Student: What surface does this antibody Fv cover on its target, a subtilisin inhibitor domain-containing protein from Streptomyces?

The target sequence is: MRFGSPHVGSGMNEKLETSGNKPYRLDLVCDSTDVRKVTVSLTREASKKEVDVTCAGTARKPPVRINFPAGPPVTMTVAPASGAPLGLVVWELKTLDPTNVQGCADEIVGC

The starting design is: VH: QITLKESGPTLVKPTQTLTLTCTFSGFSLTEPFIGVSWIRQPPGKALEWLALILVGKLKINNPSLKSRLTVTKDTSKNQVVLTMTNMDPVDTATYYCARVYGFSLIDYWGQGTLVTVSS VL: DIQMTQSPSSLSTSVGDRVTITCRASQGISDDLAWYQQKPGKAPKLLIYEITKLRSGVASRFSGSGSGTDFTFTISSLQPEDVATYFCQQYYEFPQTFGQGTKLEIK

The two are predicted to dock like this:
Amino acid sequence: MRFGSPHVGSGMNEKLETSGNKPYRLDLVCDSTDVRKVTVSLTREASKKEVDVTCAGTARKPPVRINFPAGPPVTMTVAPASGAPLGLVVWELKTLDPTNVQGCADEIVGC
Amino acid sequence: QITLKESGPTLVKPTQTLTLTCTFSGFSLTEPFIGVSWIRQPPGKALEWLALILVGKLKINNPSLKSRLTVTKDTSKNQVVLTMTNMDPVDTATYYCARVYGFSLIDYWGQGTLVTVSS
Amino acid sequence: DIQMTQSPSSLSTSVGDRVTITCRASQGISDDLAWYQQKPGKAPKLLIYEITKLRSGVASRFSGSGSGTDFTFTISSLQPEDVATYFCQQYYEFPQTFGQGTKLEIK
């Protein structure tokens, strides 16, 4: 299991090792009052997916969750933000039982 | 070694406000993906999740108790405080604080404290 | 809210027997299912998380399985120290919810 909590203002560039024979779930939370959302870019080979993660609120829904197959590493990026906004992007990467994967809607790599 | 301990009154009269303190060691709420949850168990009944406080300002309350619950933290003292207003005899339960890892996984529990609400 | 329905409510069996407890969620919960043991007068203890993953230090006779909405907890050979109430729990959505428990006794 891997996780991190980079600062919103600094951005991030993380290489997620996603080899193996089980699908993955990436969970994302943004904890900030300075920005309303963070756009997370996921890149695998030629494929790119952008995901918006809402940062503020008094009651939260579950983390933003992205399912994708095992395969080449996924690069996860968040651009640095000007004005030194405070807050964290908190993320966790875990493997899933294949029966719990809902389609290939995330399309980082085909199914 | 990770430990949590609940402290506060064991007897509360109806309509009063309950304040419970969770004091913990072996971890810090400055760590990402580490939080504290409050859970209660009425005698002989199922566990009921009450609230979560996580890194930063992330707080989530059980909507069935929404305006009655307040959870705050003092990171420098390794403490989390639960406040529950307008107590009623149906709120009689053992109250636990617990460590949360990976958003929602409860992995260490305090010993619990029985709170009785009666006249 | 996600309802967790546990079966049976109680179970009495002999040392060495295989014990099976089931848990059903009212909707899919991904892998976000845990099993707890609670001995009388004590706090719950996490045994299993992510459906099948055994917590470090937990005896190998305990196991979990299932997917979707239907989950199973198994003790392969019941020991005297396993007398307890066992709960399932979903941690997929808030509020987190627990099964009502299965009280396990030895004949």

Tutor: It covers a face of beta strands and neighbouring loops. The heavy chain meets a largely hydrophobic patch including target F3, V29 and V90, while the light chain faces target R25, R65 and K94. All structures and binding effects here are computed, not measured. Numbering is sequential along each chain.

Student: What does light-chain D31Y do?

Tutor: This CDR-L1 aspartate rests on target L96 and hydrogen-bonds to N100 and the D97 backbone. With tyrosine, predicted binding is essentially unchanged, so the start remains our template, the best design so far. The tyrosine makes broader contacts, reaching target V101, but light-chain D32 loses its salt bridge to target K94, perhaps cancelling the gain.

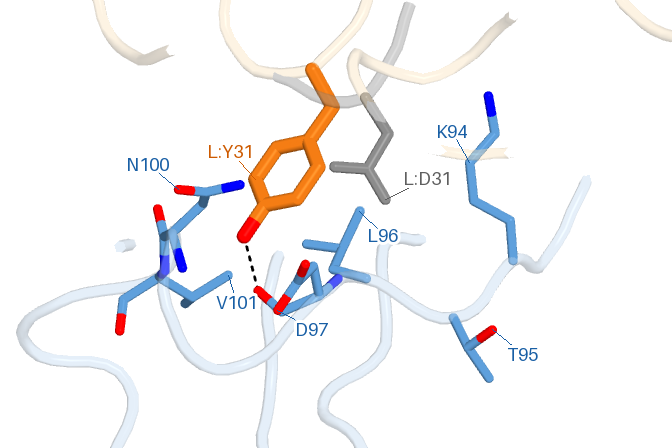
Light-chain D31Y, with the old side chain gray, the new one orange and target residues, including L96, D97 and N100, blue. Dashes in these pictures mark polar contacts in a single prediction; a bond that most other predictions lack is treated as absent in the text.

Student: And light-chain Y92D?

Tutor: The CDR-L3 tyrosine lies against target R65 and hydrogen-bonds to it through its own backbone. Computed binding goes down. The variant cannot be placed reliably, so lost ring packing is only a possible cause.

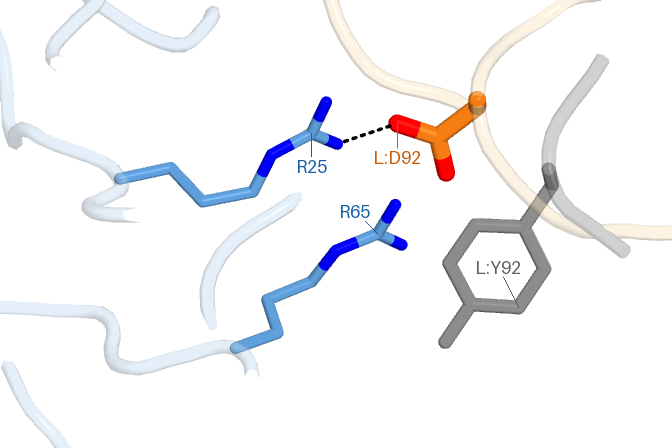
Light-chain Y92D beside target R25 and R65.

Student: What about heavy-chain F103L?

Tutor: In CDR-H3, the phenylalanine touches target D27, V29, P63 and V90. Predicted binding is improved, and this variant becomes the template. Leucine keeps the two valine contacts, and heavy-chain L58 gains a backbone hydrogen bond to target D31. A smaller hydrophobic group may let the heavy chain settle better.

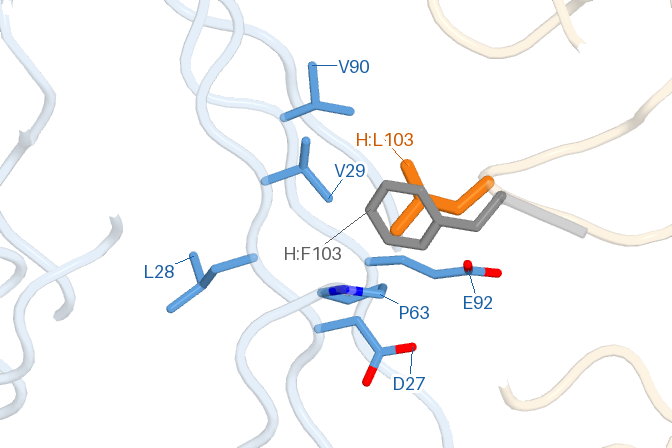
Heavy-chain F103L among target D27, V29, P63 and V90.

Student: How does light-chain Y92D fare on this template?

Tutor: The tyrosine still leans on target R65, and replacing it is predicted to weaken binding greatly. No dependable structure emerges, but an opposite charge alone seems a poor substitute for the ring.

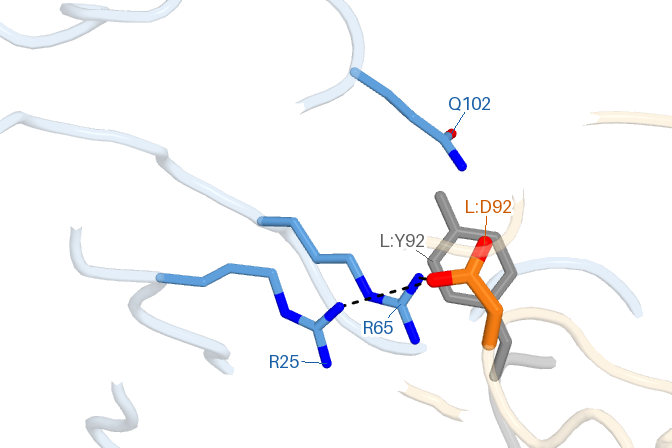
Light-chain Y92D with target R25, R65 and Q102.

Student: And light-chain Y92F?

Tutor: This removes the hydroxyl from the ring beside target R65. Computed binding holds about level, and the template keeps tyrosine. Both the packing and the backbone hydrogen bond survive, suggesting the hydroxyl adds little here.

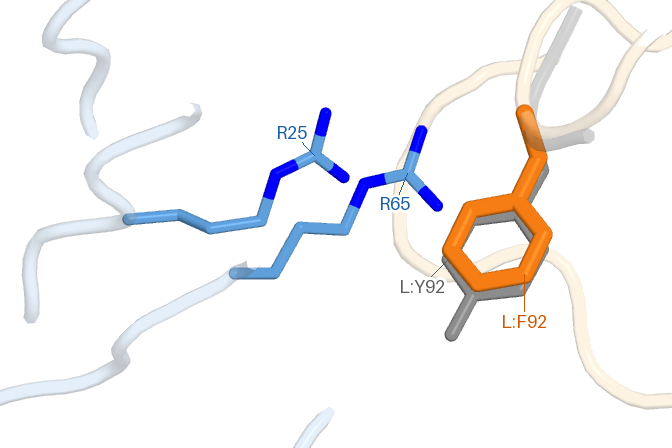
Light-chain Y92F near target R25 and R65.

Student: What happens with heavy-chain L103K?

Tutor: The leucine sits on target V29 and V90. The lysine variant is expected to be a much weaker binder. Its placement is uncertain, though burying a charge against valines would probably be costly.

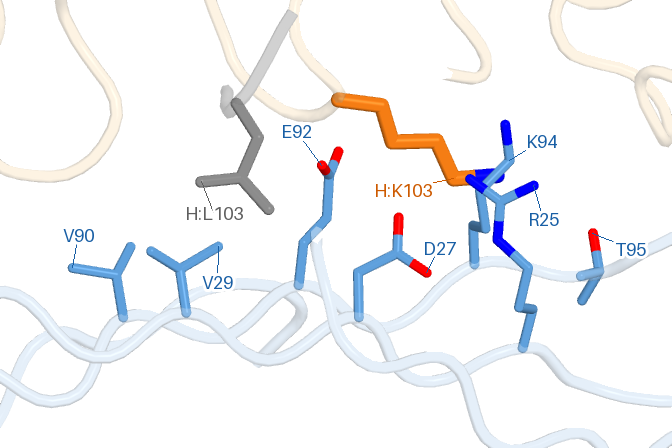
Heavy-chain L103K, laid onto the template's pose, near target D27, V29, V90 and E92.

Student: What about heavy-chain F33D?

Tutor: In the template, this CDR-H1 ring contacts target F3. Computed binding goes up, and the mutation joins F103L in the template. Aspartate still touches F3, while heavy-chain L103 gains target F3 and E92, and heavy-chain Y101 leaves F3. The benefit may come from CDR-H3 repacking once the bulky ring is gone.

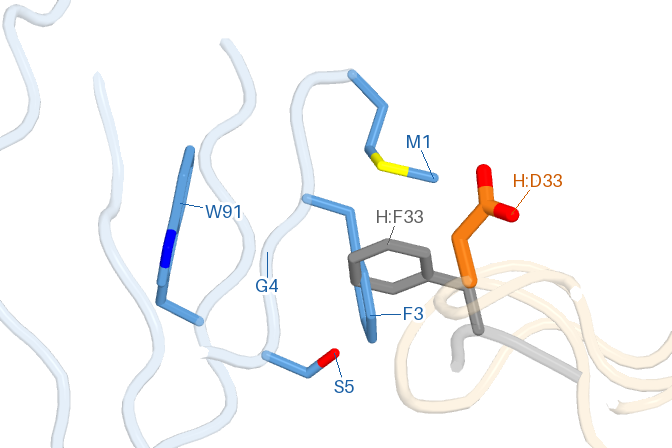
Heavy-chain F33D beside target F3, S5 and W91.

Student: And heavy-chain L58I?

Tutor: This CDR-H2 leucine touches target V29 and D31, with a backbone hydrogen bond to the latter. Predicted binding is reduced. Isoleucine keeps target D31 but trades V29 for V90, and heavy-chain I60 loses target R60. Branching nearer the backbone may shift the loop.

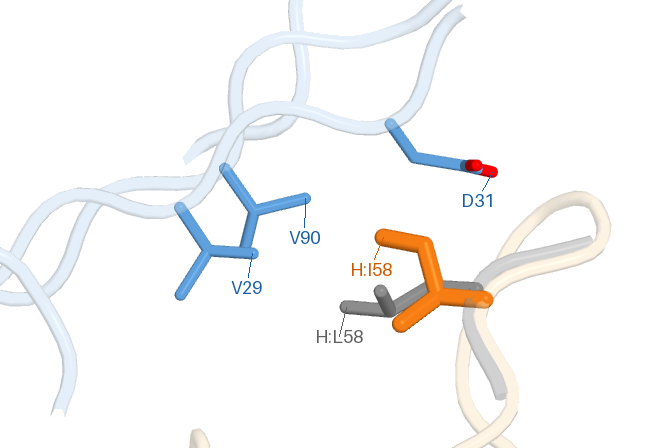
Heavy-chain L58I with target V29, D31 and V90.

Student: What does heavy-chain P32Y do?

Tutor: The CDR-H1 proline only grazes target F3 and S5. The mutation is predicted to weaken binding. Tyrosine settles against target F3 and G4, but heavy-chain L103 loses target E92. Proline's compact, rigid shape may matter more than added contact.

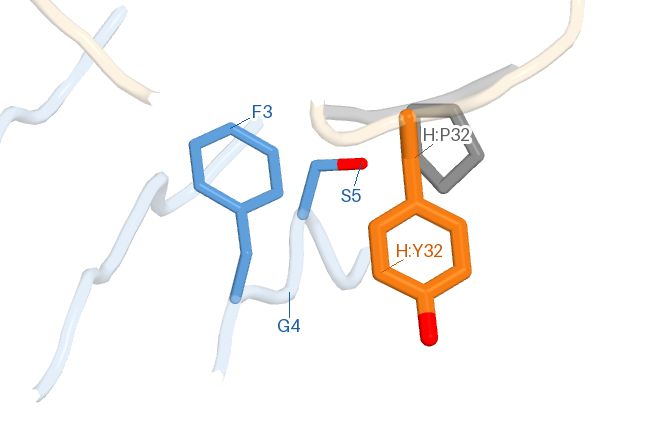
Heavy-chain P32Y near target F3, G4 and S5.

Student: And light-chain E93D?

Tutor: This CDR-L3 glutamate has no persistent partner on the target. With aspartate, computed binding goes down. It touches target P62 and forms a salt bridge with R65, yet the heavy chain's CDR-H2 loses contacts with target V29, R60 and L88 while gaining A59. The local gain may pull the antibody out of position.

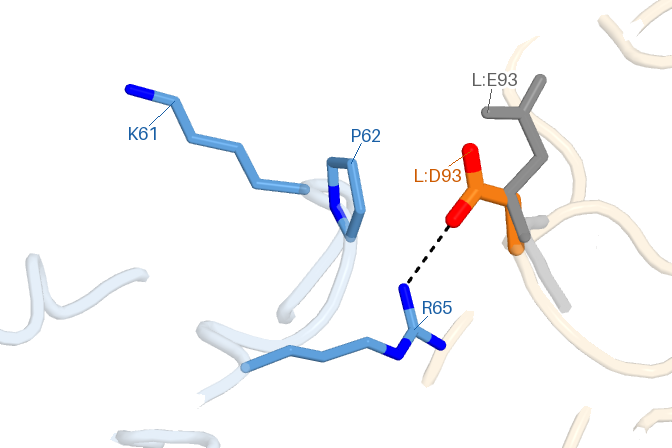
Light-chain E93D beside target K61, P62 and R65.

Student: How about light-chain D31W?

Tutor: The aspartate touches target L96 and N100 and hydrogen-bonds to N100 and the D97 backbone. Predicted binding is sharply reduced, with no trustworthy structure. Since tyrosine is tolerated on the starting design, tryptophan's greater bulk or different hydrogen bonding is a likelier cause than the lost charge.

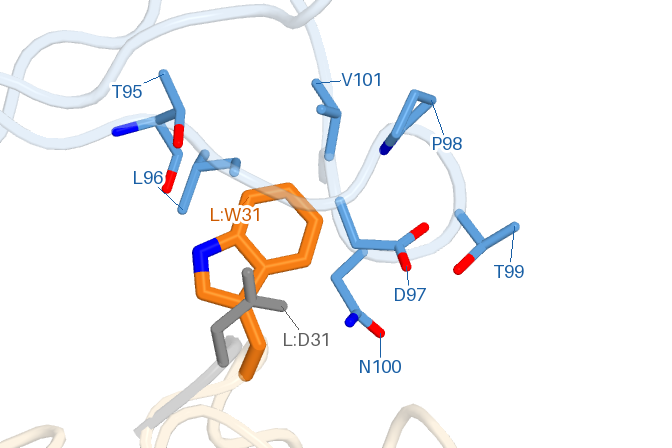
Light-chain D31W, laid onto the template's pose, near target L96, D97 and N100.

Student: What about light-chain D32E?

Tutor: This CDR-L1 aspartate forms salt bridges with target R25 and K94. The variant is expected to be a far weaker binder. Its contacts cannot be assigned with confidence, but the charge is the same, so side-chain length probably matters.

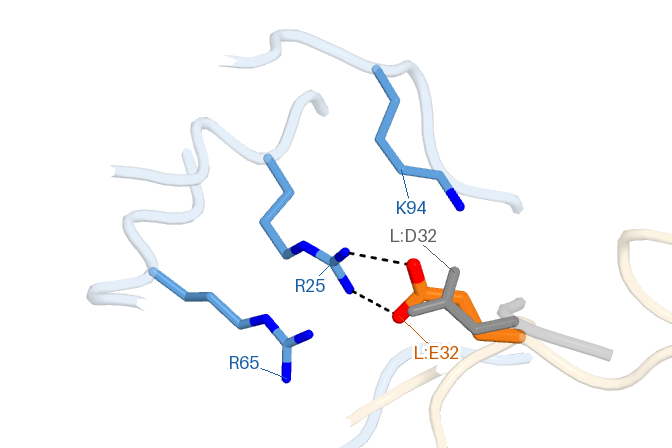
Light-chain D32E among target R25, R65 and K94.

Student: And heavy-chain G56N?

Tutor: The CDR-H2 glycine just brushes target L88. Predicted binding is about unchanged, so glycine stays. Asparagine finds no lasting partner. Light-chain D32 and E93 gain target R65 and P62 respectively, while heavy-chain V55 loses target L88 and heavy-chain L58 loses its hydrogen bond. These shifts may balance.

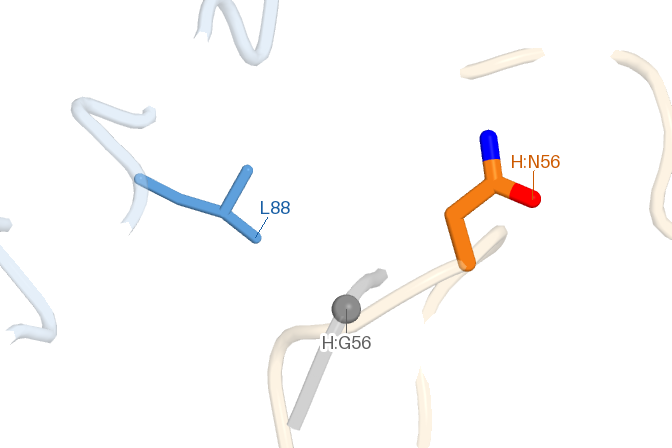
Heavy-chain G56N near target L88.

Student: What does light-chain Y92I do?

Tutor: It replaces the ring on target R65 with a branched aliphatic group, and computed binding goes down. Isoleucine keeps both kinds of R65 contact, and light-chain F94 gains target P63, so the contacts do not explain the drop. A flat ring may suit arginine better.

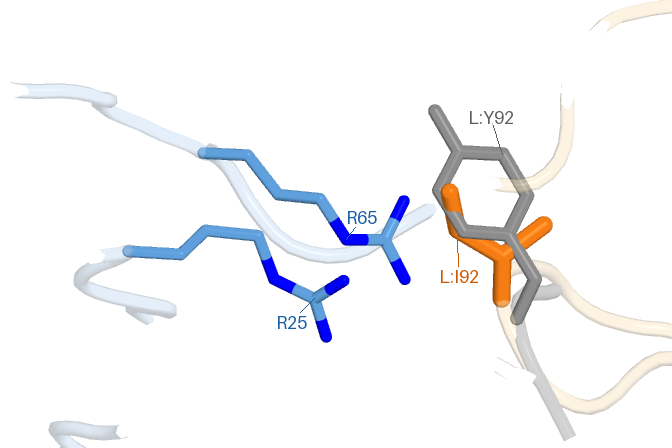
Light-chain Y92I beside target R25 and R65.

Student: And light-chain Y92F on the current template?

Tutor: Again the tyrosine lies along target R65, and predicted binding is effectively unchanged, so the template stands. Phenylalanine preserves the R65 contacts, although heavy-chain I60 loses target R60. That fits a preference for an aromatic ring.

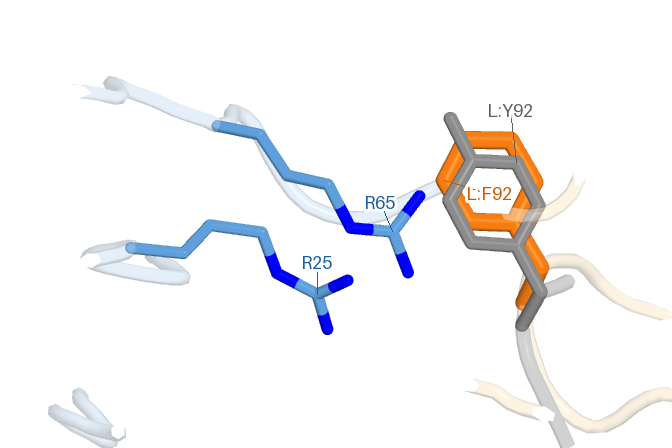
Light-chain Y92F with target R25 and R65.

Student: What about light-chain Y92E?

Tutor: Exchanging the ring against target R65 for glutamate is predicted to weaken binding severely. There is no reliable model of the complex, but as with aspartate, an acid apparently cannot replace the ring.

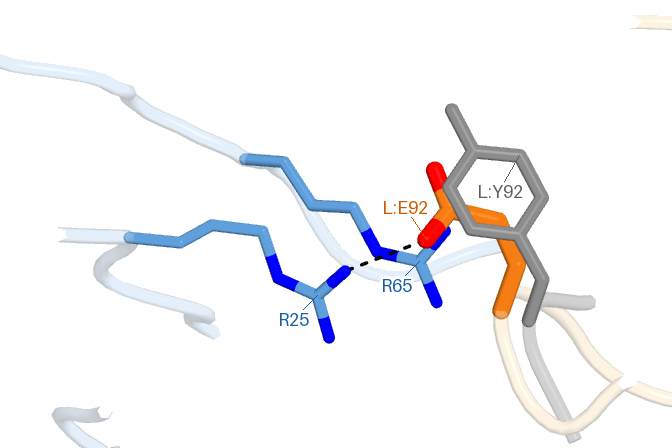
Light-chain Y92E near target R25 and R65.

Student: And heavy-chain V55F?

Tutor: This CDR-H2 valine contacts target S5 and L88. Computed binding stays about the same, and valine is retained. Phenylalanine keeps only S5. Heavy-chain L103 gains a backbone hydrogen bond to target E92, perhaps offsetting its lost contact with target F3 and CDR-H2's losses at target D31 and R60.

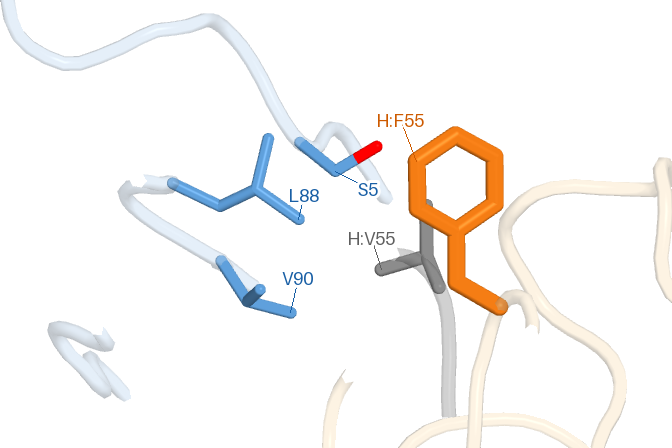
Heavy-chain V55F beside target S5, L88 and V90.

Student: What happens with light-chain S30E?

Tutor: The CDR-L1 serine hydrogen-bonds to target R25. Predicted binding is greatly improved, and the variant becomes the template. Glutamate forms a salt bridge with R25, touches target L96 and Q102, and hydrogen-bonds to the Q102 backbone. Light-chain D32 adds a salt bridge to target R65, and light-chain Y92 a hydrogen bond to Q102. Glutamate's charge and reach probably let it engage both the basic patch and the adjacent loop.

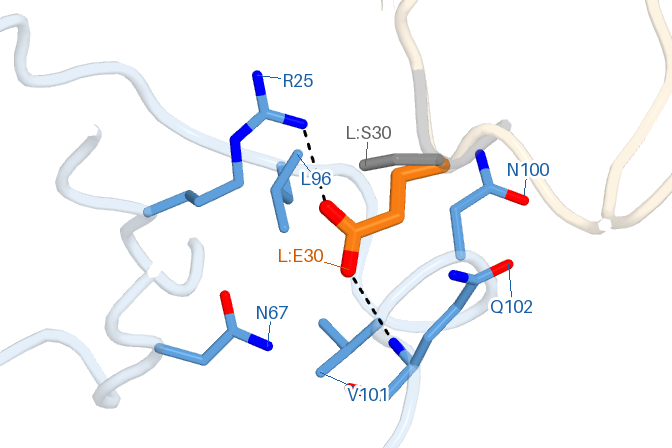
Light-chain S30E among target R25, L96 and Q102.

Student: Which design is best overall?

Tutor: The one carrying heavy-chain F33D and F103L with light-chain S30E. It is expected to be a much stronger binder than the start, and its interface is modelled with confidence.

Its sequence is: VH: QITLKESGPTLVKPTQTLTLTCTFSGFSLTEPDIGVSWIRQPPGKALEWLALILVGKLKINNPSLKSRLTVTKDTSKNQVVLTMTNMDPVDTATYYCARVYGLSLIDYWGQGTLVTVSS VL: DIQMTQSPSSLSTSVGDRVTITCRASQGIEDDLAWYQQKPGKAPKLLIYEITKLRSGVASRFSGSGSGTDFTFTISSLQPEDVATYFCQQYYEFPQTFGQGTKLEIK

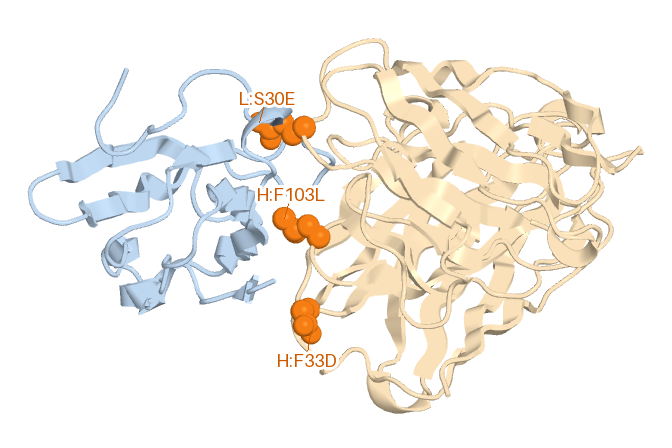
The final complex, with the target pale blue, the binder pale orange and side chains that differ from the start as orange spheres.

Student: So what does this target want from a binder?

Tutor: Facing target R25, R65 and K94, the predictions favor precisely placed light-chain acids, glutamate at 30 and aspartate at 32, with an aromatic ring at 92. Light-chain 31 holds the nearby target loop with aspartate, and tolerates tyrosine in the starting design. Around target F3 and V29, they favor leucines at heavy-chain 58 and 103, proline at 32, and aspartate over phenylalanine at 33.

They disfavor lysine at heavy-chain 103, acids or isoleucine at light-chain 92, and tryptophan at light-chain 31. Even conservative mutations, such as heavy-chain L58I and light-chain D32E or E93D, reduce predicted binding, so any new contact needs weighing against what shifts elsewhere.